User: The target is a DUF7693 domain-containing protein from Pseudomonas, possibly a single domain of it: MKTLTTREVYQQLRDAAMGTRPLRRVGQTSQNGLQNVDIDGWLLTLEVIENSPNRCLHCLCPDGREGSFESWLRTDPVSLLSGWEDAQIERLLGEAAESDTELQGAGRL

The starting binder is a nanobody of 115 residues: QLQLVESGGGLVQAGGSMRLSCAASRNIEDFVAGWHRQAPGKQRELVAKILVEFAVYADSVKGRFTISRDNTKNTVYLQMNSLKVEDTAVYYCAAKPIAGTQYYWGQGTQVTVSS

Co-folded model of the target and the binder:
């Protein structure tokens, strides 16, 4: 089974930033700054600093393919975010635990 | 260092059920944990894997097998239902740290499904 590419995982983050795919936090941010997020069934493990994404360490997609920071040769999906995309992800991470119940209206615009 | 020990294998009749257990020597919450199997003369193949609450299955076992874990016991389970003769294999527990690339493997447990 082929390893997920950096670009495939970046596209999930881009779609979440654009509001076309839902993003939710899965559990709490760990003491080491790791936050799992679910983007429409794609599980990403993000390193975060004060809700700002720093690196993507791992992704598991629904078809079972995986990618890890080491497999991406240190060019991880977060490194591909534009400044605007990065800011949207930061905003979503700050909002997700409190108001994650119904976001489908916003994502349709 | 991580050690994984499988148990629960044996002989079972086709259509039956069996539960495999994998005991880890330490907490593996930040690992991708899974089950692989190897039938005689075949390559080892993924059966199921789990990270947090997300599980993925091989197409051949979807709807029949369920992977789960109990973090208080550092244990990963594979519930196998509606077993078929083609499920006969040595089943291996595997775990990999999320940030790393090294898989740790158990020694395997034989599952034999008789018709």
């Amino acid at each position: 089974m082929k390893t997920l590419t950096t670009r495939e995982v970046y596209q999930q983050l881009r779609d979440a930033a654009m509001g076309t795919r839902p993003l939710r936090r899965v559990g709490q941010t760990s003491q080491n700054g790791l936050q799992n997020v679910d983007i429409d069934g794609w599980l990403l493990t993000l390193e975060v600093i004060e809700n700002s994404p720093n690196r993507c360490l791992h992704c598991l997609c629904p078809d079972g393919r995986e990618g890890s920071f080491e497999s991406w040769l240190r060019t991880d999906p977060v490194s591909l975010l534009s400044g605007w995309e990065d800011a949207q992800i930061e905003r979503l991470l700050g909002e997700a635990a409190e108001s994650d119940t119904e976001l489908q209206g916003a994502g349709r615009l | 260092q991580l050690q994984l020990v499988e148990s629960g294998g044996g002989l079972v009749q086709a259509g039956g059920s069996m539960r495999l257990s994998c005991a880890a020597s330490r907490n593996i919450e930040d690992f991708v944990a899974g089950w692989h199997r190897q039938a005689p003369g075949k390559q080892r193949e993924l059966v199921a894997k789990i990270l947090v609450e997300f599980a993925v299955y091989a197409d051949s076992v979807k709807g029949r097998f369920t992977i789960s874990r109990d973090n208080t016991k550092n244990t990963v389970y594979l519930q196998m239902n509606s077993l078929k003769v083609e499920d006969t294999a040595v089943y291996y527990c595997a775990a990999k740290p999320i940030a790393g690339t090294q898989y740790y493997w158990g020694q395997g447990t034989q599952v034999t499904v008789s018709s």

Where do they meet?

Expert: Mostly on the target's strands, where L43, T45, H58 and L60 offer packing surface and D38 and E66 offer negative charge. Target E70 lies in a nearby helix. The structures and binding effects are all predictions from evaluating modelled interfaces, not measurements. Numbering runs sequentially along each chain, without an antibody scheme.

User: Round 1 edits the binder's CDR2: V to A at position 52 and F to R at position 54. Both old residues rest on target L43, and F54 also meets V26 and D38. Does this hurt binding?

Expert: No, it is predicted to help, and this becomes the running best. A52 only grazes target N36. R54 keeps the L43 contact, forms a salt bridge with target D38 and hydrogen-bonds to the G41 backbone. That pairing may outweigh repulsion from target R24, though neither edit is tested alone.

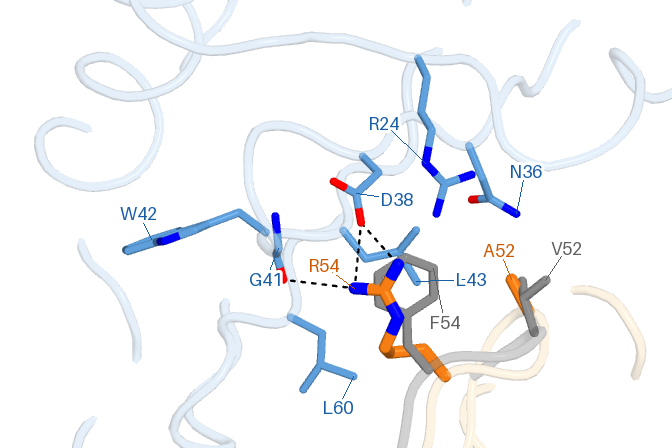
Binder F54 to R and V52 to A, with old side chains gray, new ones orange, and target residues including D38 and L43 blue. These views use one predicted model apiece and draw its polar contacts as dashes; the text goes by what most predictions agree on, which may be fewer bonds.

User: Round 2 is V to S at position 32 in CDR1 and G to H at position 100 in CDR3. V32 leans on target H58, and G100's backbone bonds to target S68. Does this make a better binder?

Expert: No, a worse one by prediction. H100 keeps the backbone bond, while S32 leaves H58 and just skims target E66. Lost nonpolar packing is a plausible cause.

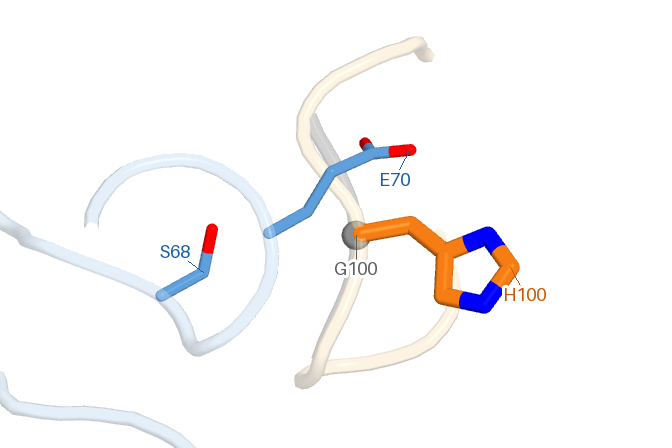
Binder G100 to H, beside target S68 and E70.

User: Round 3 is K to R at position 49, G to E at position 100 and Y to G at position 103. K49, in CDR2, bonds to target E66 and the G64 backbone, G100 to S68, and Y103 to E66. Is the effect enhancing, neutral or detrimental?

Expert: Strongly detrimental in the model, and the pose changes. R49 now bonds to target D38 and G41, while E100 and G103 make only glancing contact. Losing the links around target E66 may let the binder shift.

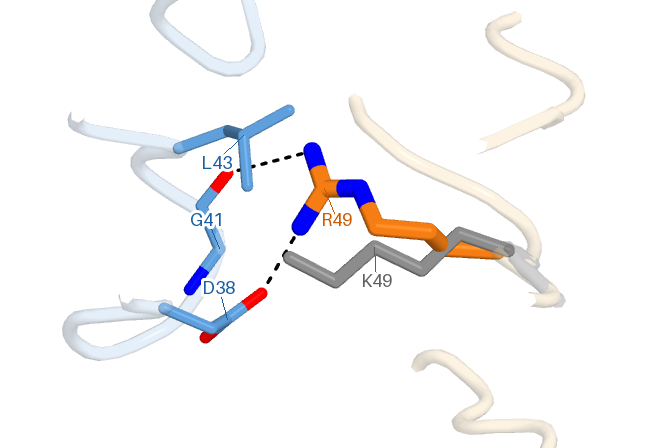
Binder K49 to R near target D38, G41 and L43, with the old binder laid onto the new pose.

User: Round 4 is R to T at position 54, replacing the residue that engages target D38, G41 and L43. Is this variant going to bind worse?

Expert: Yes, it is predicted to be far worse. T54 retains only the L43 contact, although binder K49 gains one with target L60. Threonine is uncharged and probably too short to reach D38.

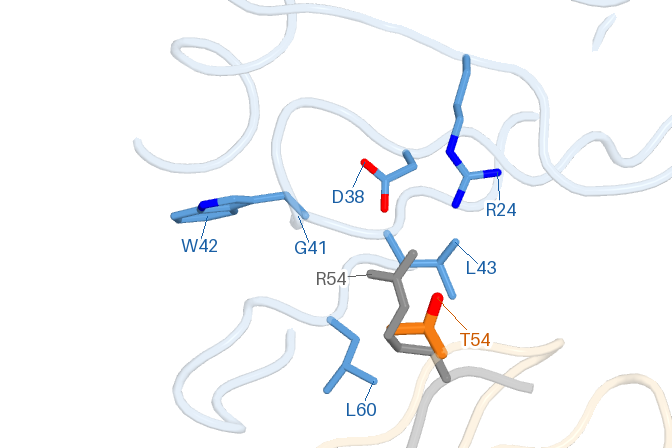
Binder R54 to T, with target D38, G41 and L43.

User: Round 5 is T to R at position 101 in CDR3. T101 lies against target E70 and S71, bonding to E70 through both backbone and side chain. Does binding go down?

Expert: Yes, predicted binding drops sharply. R101 keeps the packing and backbone bond but loses the side-chain bond. A well-placed hydroxyl seems to suit E70 better than a long, positive side chain here.

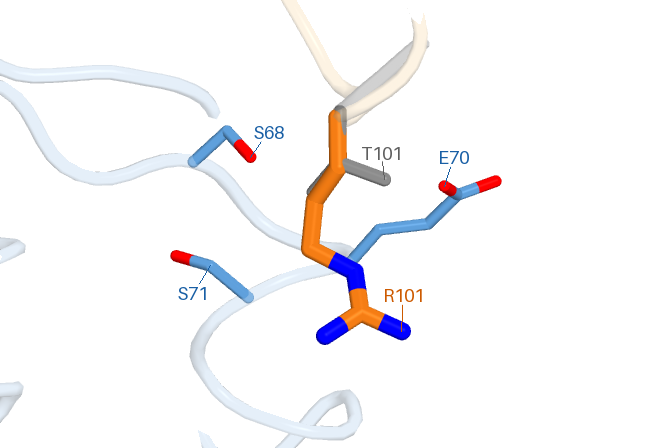
Binder T101 to R, beside target E70 and S71.

User: Round 6 is I to V at position 98, a CDR3 residue resting on target T45 and H58. Does it hurt binding?

Expert: No, it helps in the model and joins the running best. V98 keeps H58 and releases T45. Binder Y103 loses its bond to target E66, but binder E29 now meets target S30, and binder D30 engages target S30 and L34. The smaller side chain may let CDR1 settle closer.

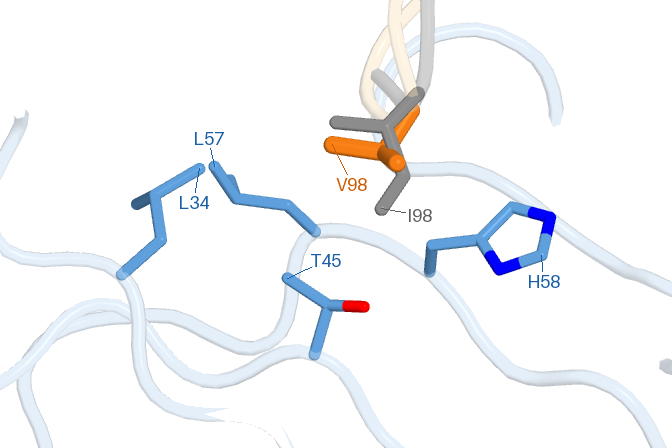
Binder I98 to V, among target L34, T45, L57 and H58.

User: Round 7 is E to K at position 29, L to I at position 51 and T to V at position 101. E29 touches target S30, L51 meets L43 and H58, and T101 holds E70 and S71. Is this a better binder?

Expert: No, a far worse one by prediction. K29 only brushes target Q28, I51 loses L43, and V101 touches E70 without hydrogen bonds. Binder V56 and A99 also lose packing. The missing hydroxyl echoes round 5, but any of the edits could contribute.

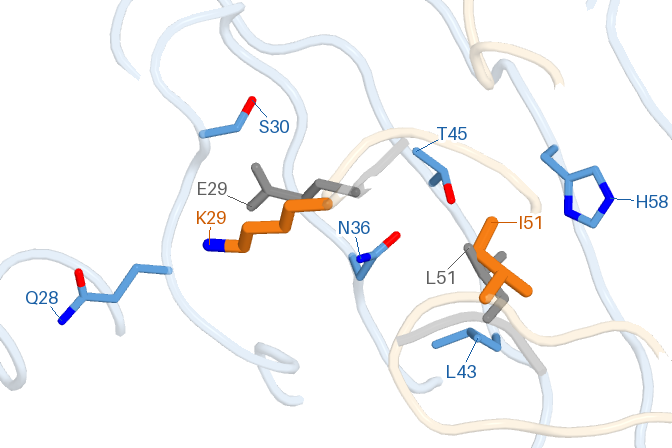
Binder L51 to I and E29 to K, with target Q28, S30, L43 and H58.

User: Round 8 is K to R at position 49 and L to F at position 51. K49 bonds to target G64 and E66, and L51 sits against L43 and H58. Enhancing, neutral or detrimental?

Expert: Strongly detrimental, as computed. The binder cannot be placed reliably, so there are no trustworthy contacts to explain why.

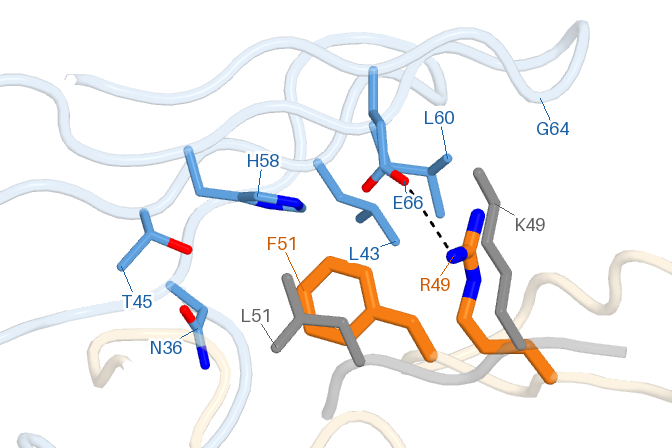
Binder L51 to F and K49 to R, with target L43, H58, G64 and E66.

User: Round 9 is E to D at position 53, G to F at position 100 and Y to H at position 103. E53 has no stable partner, G100's backbone bonds to target S68, and Y103 grazes target E66. Will this bind worse?

Expert: No, it is predicted to bind better and becomes the running best. D53 skims target V26, F100 skims S68 and E70 without the backbone bond, and H103 makes no lasting contact. Binder R54 gains packing against target D38 but loses its G41 bond. These contacts do not clearly explain the gain.

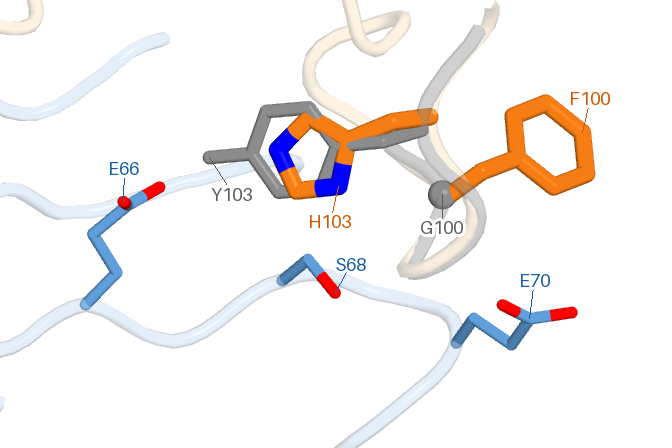
Binder G100 to F and Y103 to H, near target E66, S68 and E70.

User: Round 10 is R to I at position 54 and F to G at position 100. R54 engages target D38 and L43, while F100 lightly touches S68 and E70. Does binding go down?

Expert: Yes, steeply in the model. I54 keeps only L43, and G100 grazes E70. Binder L51 loses target H58, and binder A99 loses target L57 and its backbone bond to E70. Giving up the D38 salt bridge probably contributes, as in round 4.

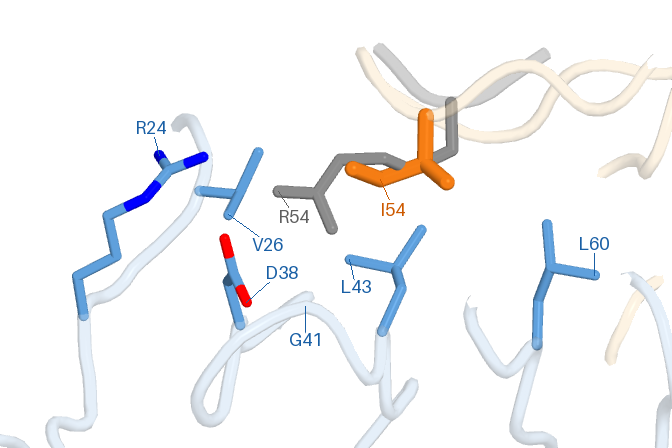
Binder R54 to I, with target D38 and L43.

User: Round 11 is A to I at position 52, where alanine just brushes target V26, N36 and L43. Does it hurt binding?

Expert: Yes, it hurts predicted binding. I52 presses against N36 and L43, but binder E29 loses target S30. Extra bulk here may disturb the fit elsewhere.

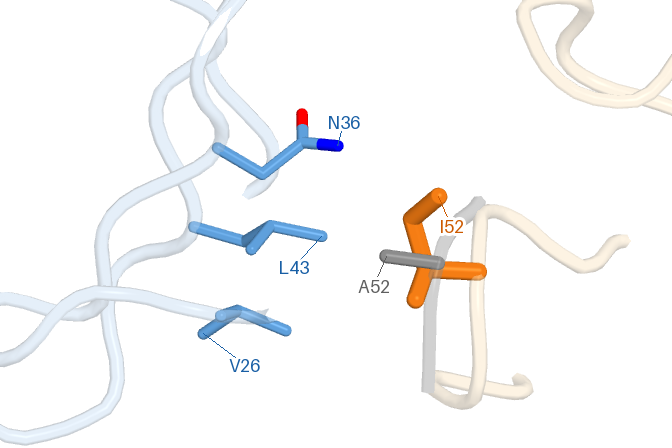
Binder A52 to I, among target V26, N36 and L43.

User: Round 12 is R to I at position 54 and V to I at position 98. R54 contacts target D38 and L43, and V98 contacts H58. Does this make a better binder?

Expert: No, the prediction is much worse. I54 loses D38, while I98 adds target T45. Binder F100 gains packing with target E70, but binder E29, D30 and A99 lose theirs. Rounds 4 and 6 suggest that both edits carry a cost.

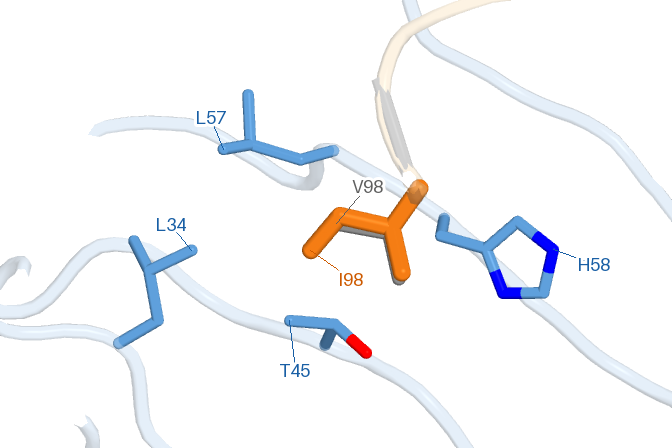
Binder V98 to I, with target T45, L57 and H58.

User: Round 13 is V to Q at position 32 and V to Q at position 98. Both valines rest against target H58. Enhancing, neutral or detrimental?

Expert: Predicted to be strongly detrimental. Q32 hydrogen-bonds to target H58 and E66, and Q98 meets T45 and H58, but binder K49 and L51 lose packing. The new bonds may not repay the cost of burying larger, polar groups.

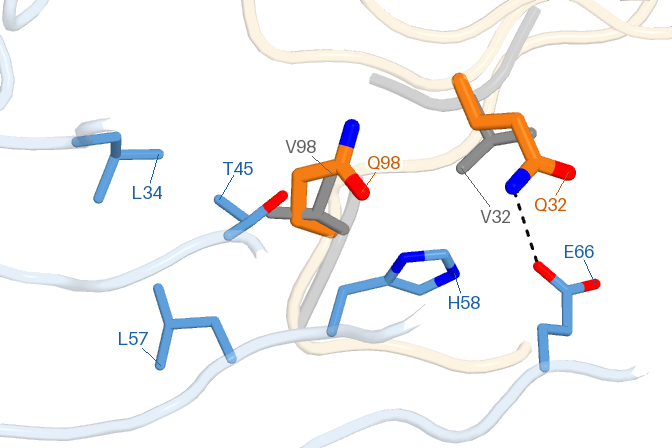
Binder V98 to Q and V32 to Q, with target T45, H58 and E66.

User: Round 14 is V to N at position 32, L to I at position 51 and D to L at position 53. V32 touches target H58, L51 touches L43 and H58, and D53 grazes V26. Is this going to bind worse?

Expert: Yes, far worse in the model. N32 scarcely reaches H58, I51 trades L43 for target L60, and L53 settles on V26. Binder A52 and V98 gain contacts, but binder K49 loses its G64 bond and, like R54, some packing. A disturbed core may outweigh those additions.

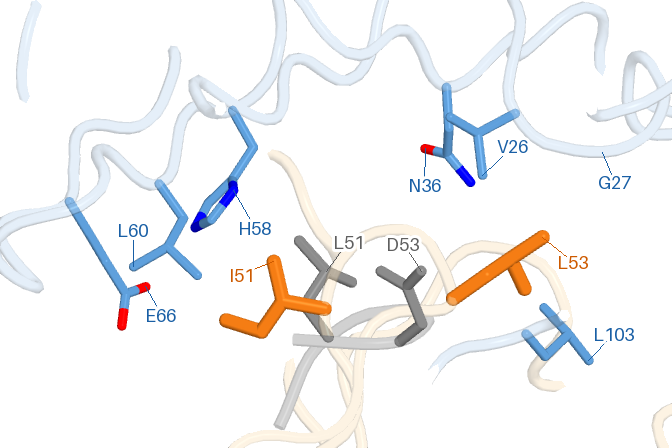
Binder L51 to I and D53 to L, with target V26, H58 and L60.

User: Round 15 is D to Y at position 30, F to R at position 100 and Q to S at position 102. Binder D30 bonds to target S30 and N32 and touches L34; the other two graze target E70, and F100 also S68. Does binding go down?

Expert: No, predicted binding stays about level, so the running best stands. Y30 lies against target S30, L34 and T45 and bonds to the L34 backbone. R100 forms a salt bridge with E70, which S102 only skims. These gains may offset losing D30's bonds and binder E29's packing.

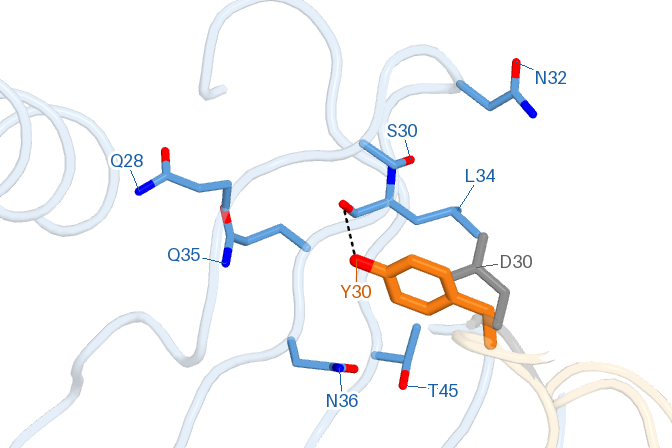
Binder D30 to Y, with target S30, N32, L34 and T45.

User: Round 16 is D to S at position 30, R to H at position 54 and V to G at position 98. D30 engages target S30, N32 and L34, R54 meets D38 and L43, and V98 meets H58. Does this hurt binding?

Expert: Yes, severely by prediction. The new serine has no stable partner, G98 makes only faint contact, and binder E29, V32 and A99 lose packing. H54 still touches L43 and hydrogen-bonds to D38, so the damage may lie partly around CDR1 and target H58.

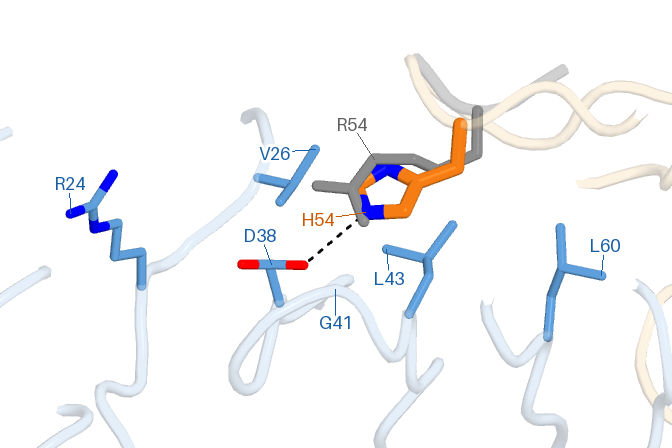
Binder R54 to H, beside target D38 and L43.

User: Round 17 is L to V at position 51, R to Y at position 54 and F to K at position 100. L51 contacts target L43 and H58, R54 contacts D38 and L43, and F100 brushes S68 and E70. Is this a better binder?

Expert: No, it is computed to be about the same and is not kept. V51 retains only L43, K100 stays peripheral, and binder K49 loses packing with target E66. Y54 hydrogen-bonds to target R24 and D38 and covers V26 and L43, which may make up for the salt bridge.

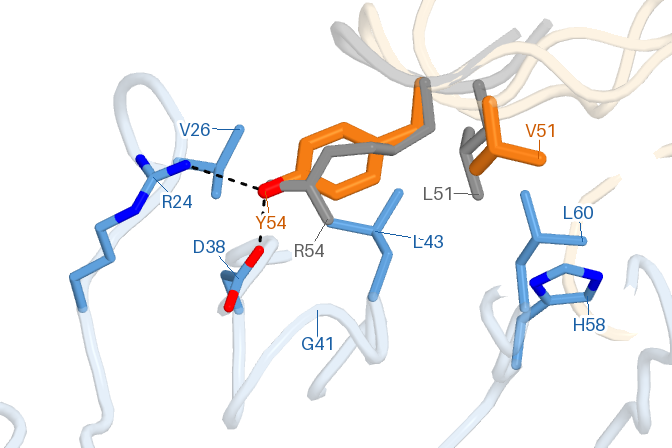
Binder R54 to Y and L51 to V, with target R24, D38, L43 and H58.

User: Round 18 is L to H at position 51, A to L at position 52 and A to W at position 99. L51 meets target L43 and H58, A52 skims V26, N36 and L43, and A99 touches L57 and bonds to the E70 backbone. Enhancing, neutral or detrimental?

Expert: Strongly detrimental in the model. H51 swaps H58 for a bond to target T45, L52 presses on N36 and L43, and W99 keeps the backbone bond but loses L57. CDR1 loses its hold on target S30 and N32, perhaps because added bulk shifts the binder.

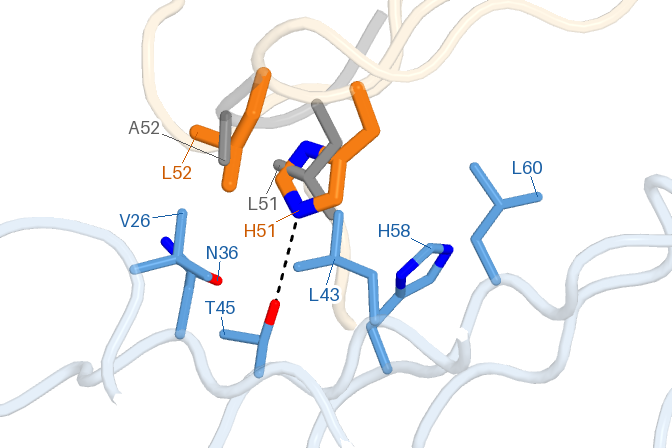
Binder L51 to H and A52 to L, with target N36, L43, T45 and H58.

User: Round 19 is F to Y at position 100, where the ring lightly touches target S68 and E70. Will this bind worse?

Expert: No, about equally by prediction, so F100 stays. Y100 makes the same faint contacts, and its hydroxyl apparently finds no useful partner.

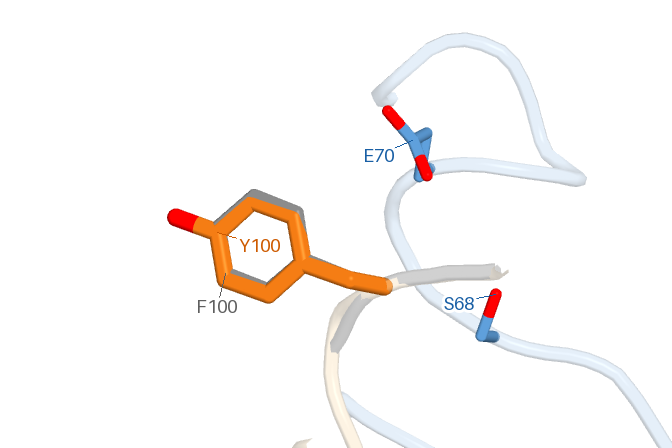
Binder F100 to Y, near target S68 and E70.

User: Which design is best overall?

Expert: The one from round 9, predicted to bind far better than the start. It carries A52, D53, R54, V98, F100 and H103: QLQLVESGGGLVQAGGSMRLSCAASRNIEDFVAGWHRQAPGKQRELVAKILADRAVYADSVKGRFTISRDNTKNTVYLQMNSLKVEDTAVYYCAAKPVAFTQHYWGQGTQVTVSS

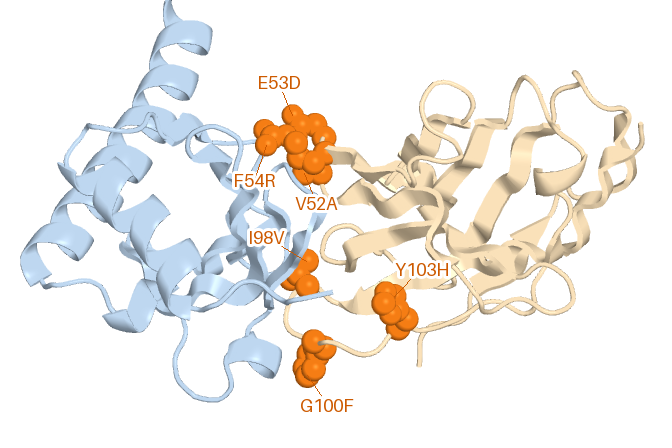
The whole final complex, with the target pale blue, the binder pale orange, and side chains that differ from the start as orange spheres.

User: What does this target want from a binder?

Expert: The predictions favor well-placed partners for its acidic residues. Binder position 54 needs length and a polar tip to reach target D38: arginine serves, and tyrosine may. Binder T101 supplies a hydroxyl for target E70. Binder K49 and K96 pair with target E66, though K49 is only edited in combination and K96 never is.

Across target L43, L57, H58 and L60, they favor modest nonpolar side chains: binder V32, L51, V98, A99 and the unedited V56. A small residue suits binder position 52. Binder E29 and D30 extend the interface to the loop around target S30, while binder position 100 accepts tyrosine and, alongside other edits, arginine or lysine.

They disfavor losing the link to target D38, replacing binder T101, enlarging binder positions 52 or 98, and swapping the valines beside target H58 for polar residues. An added contact is of little use when it loosens the fit elsewhere.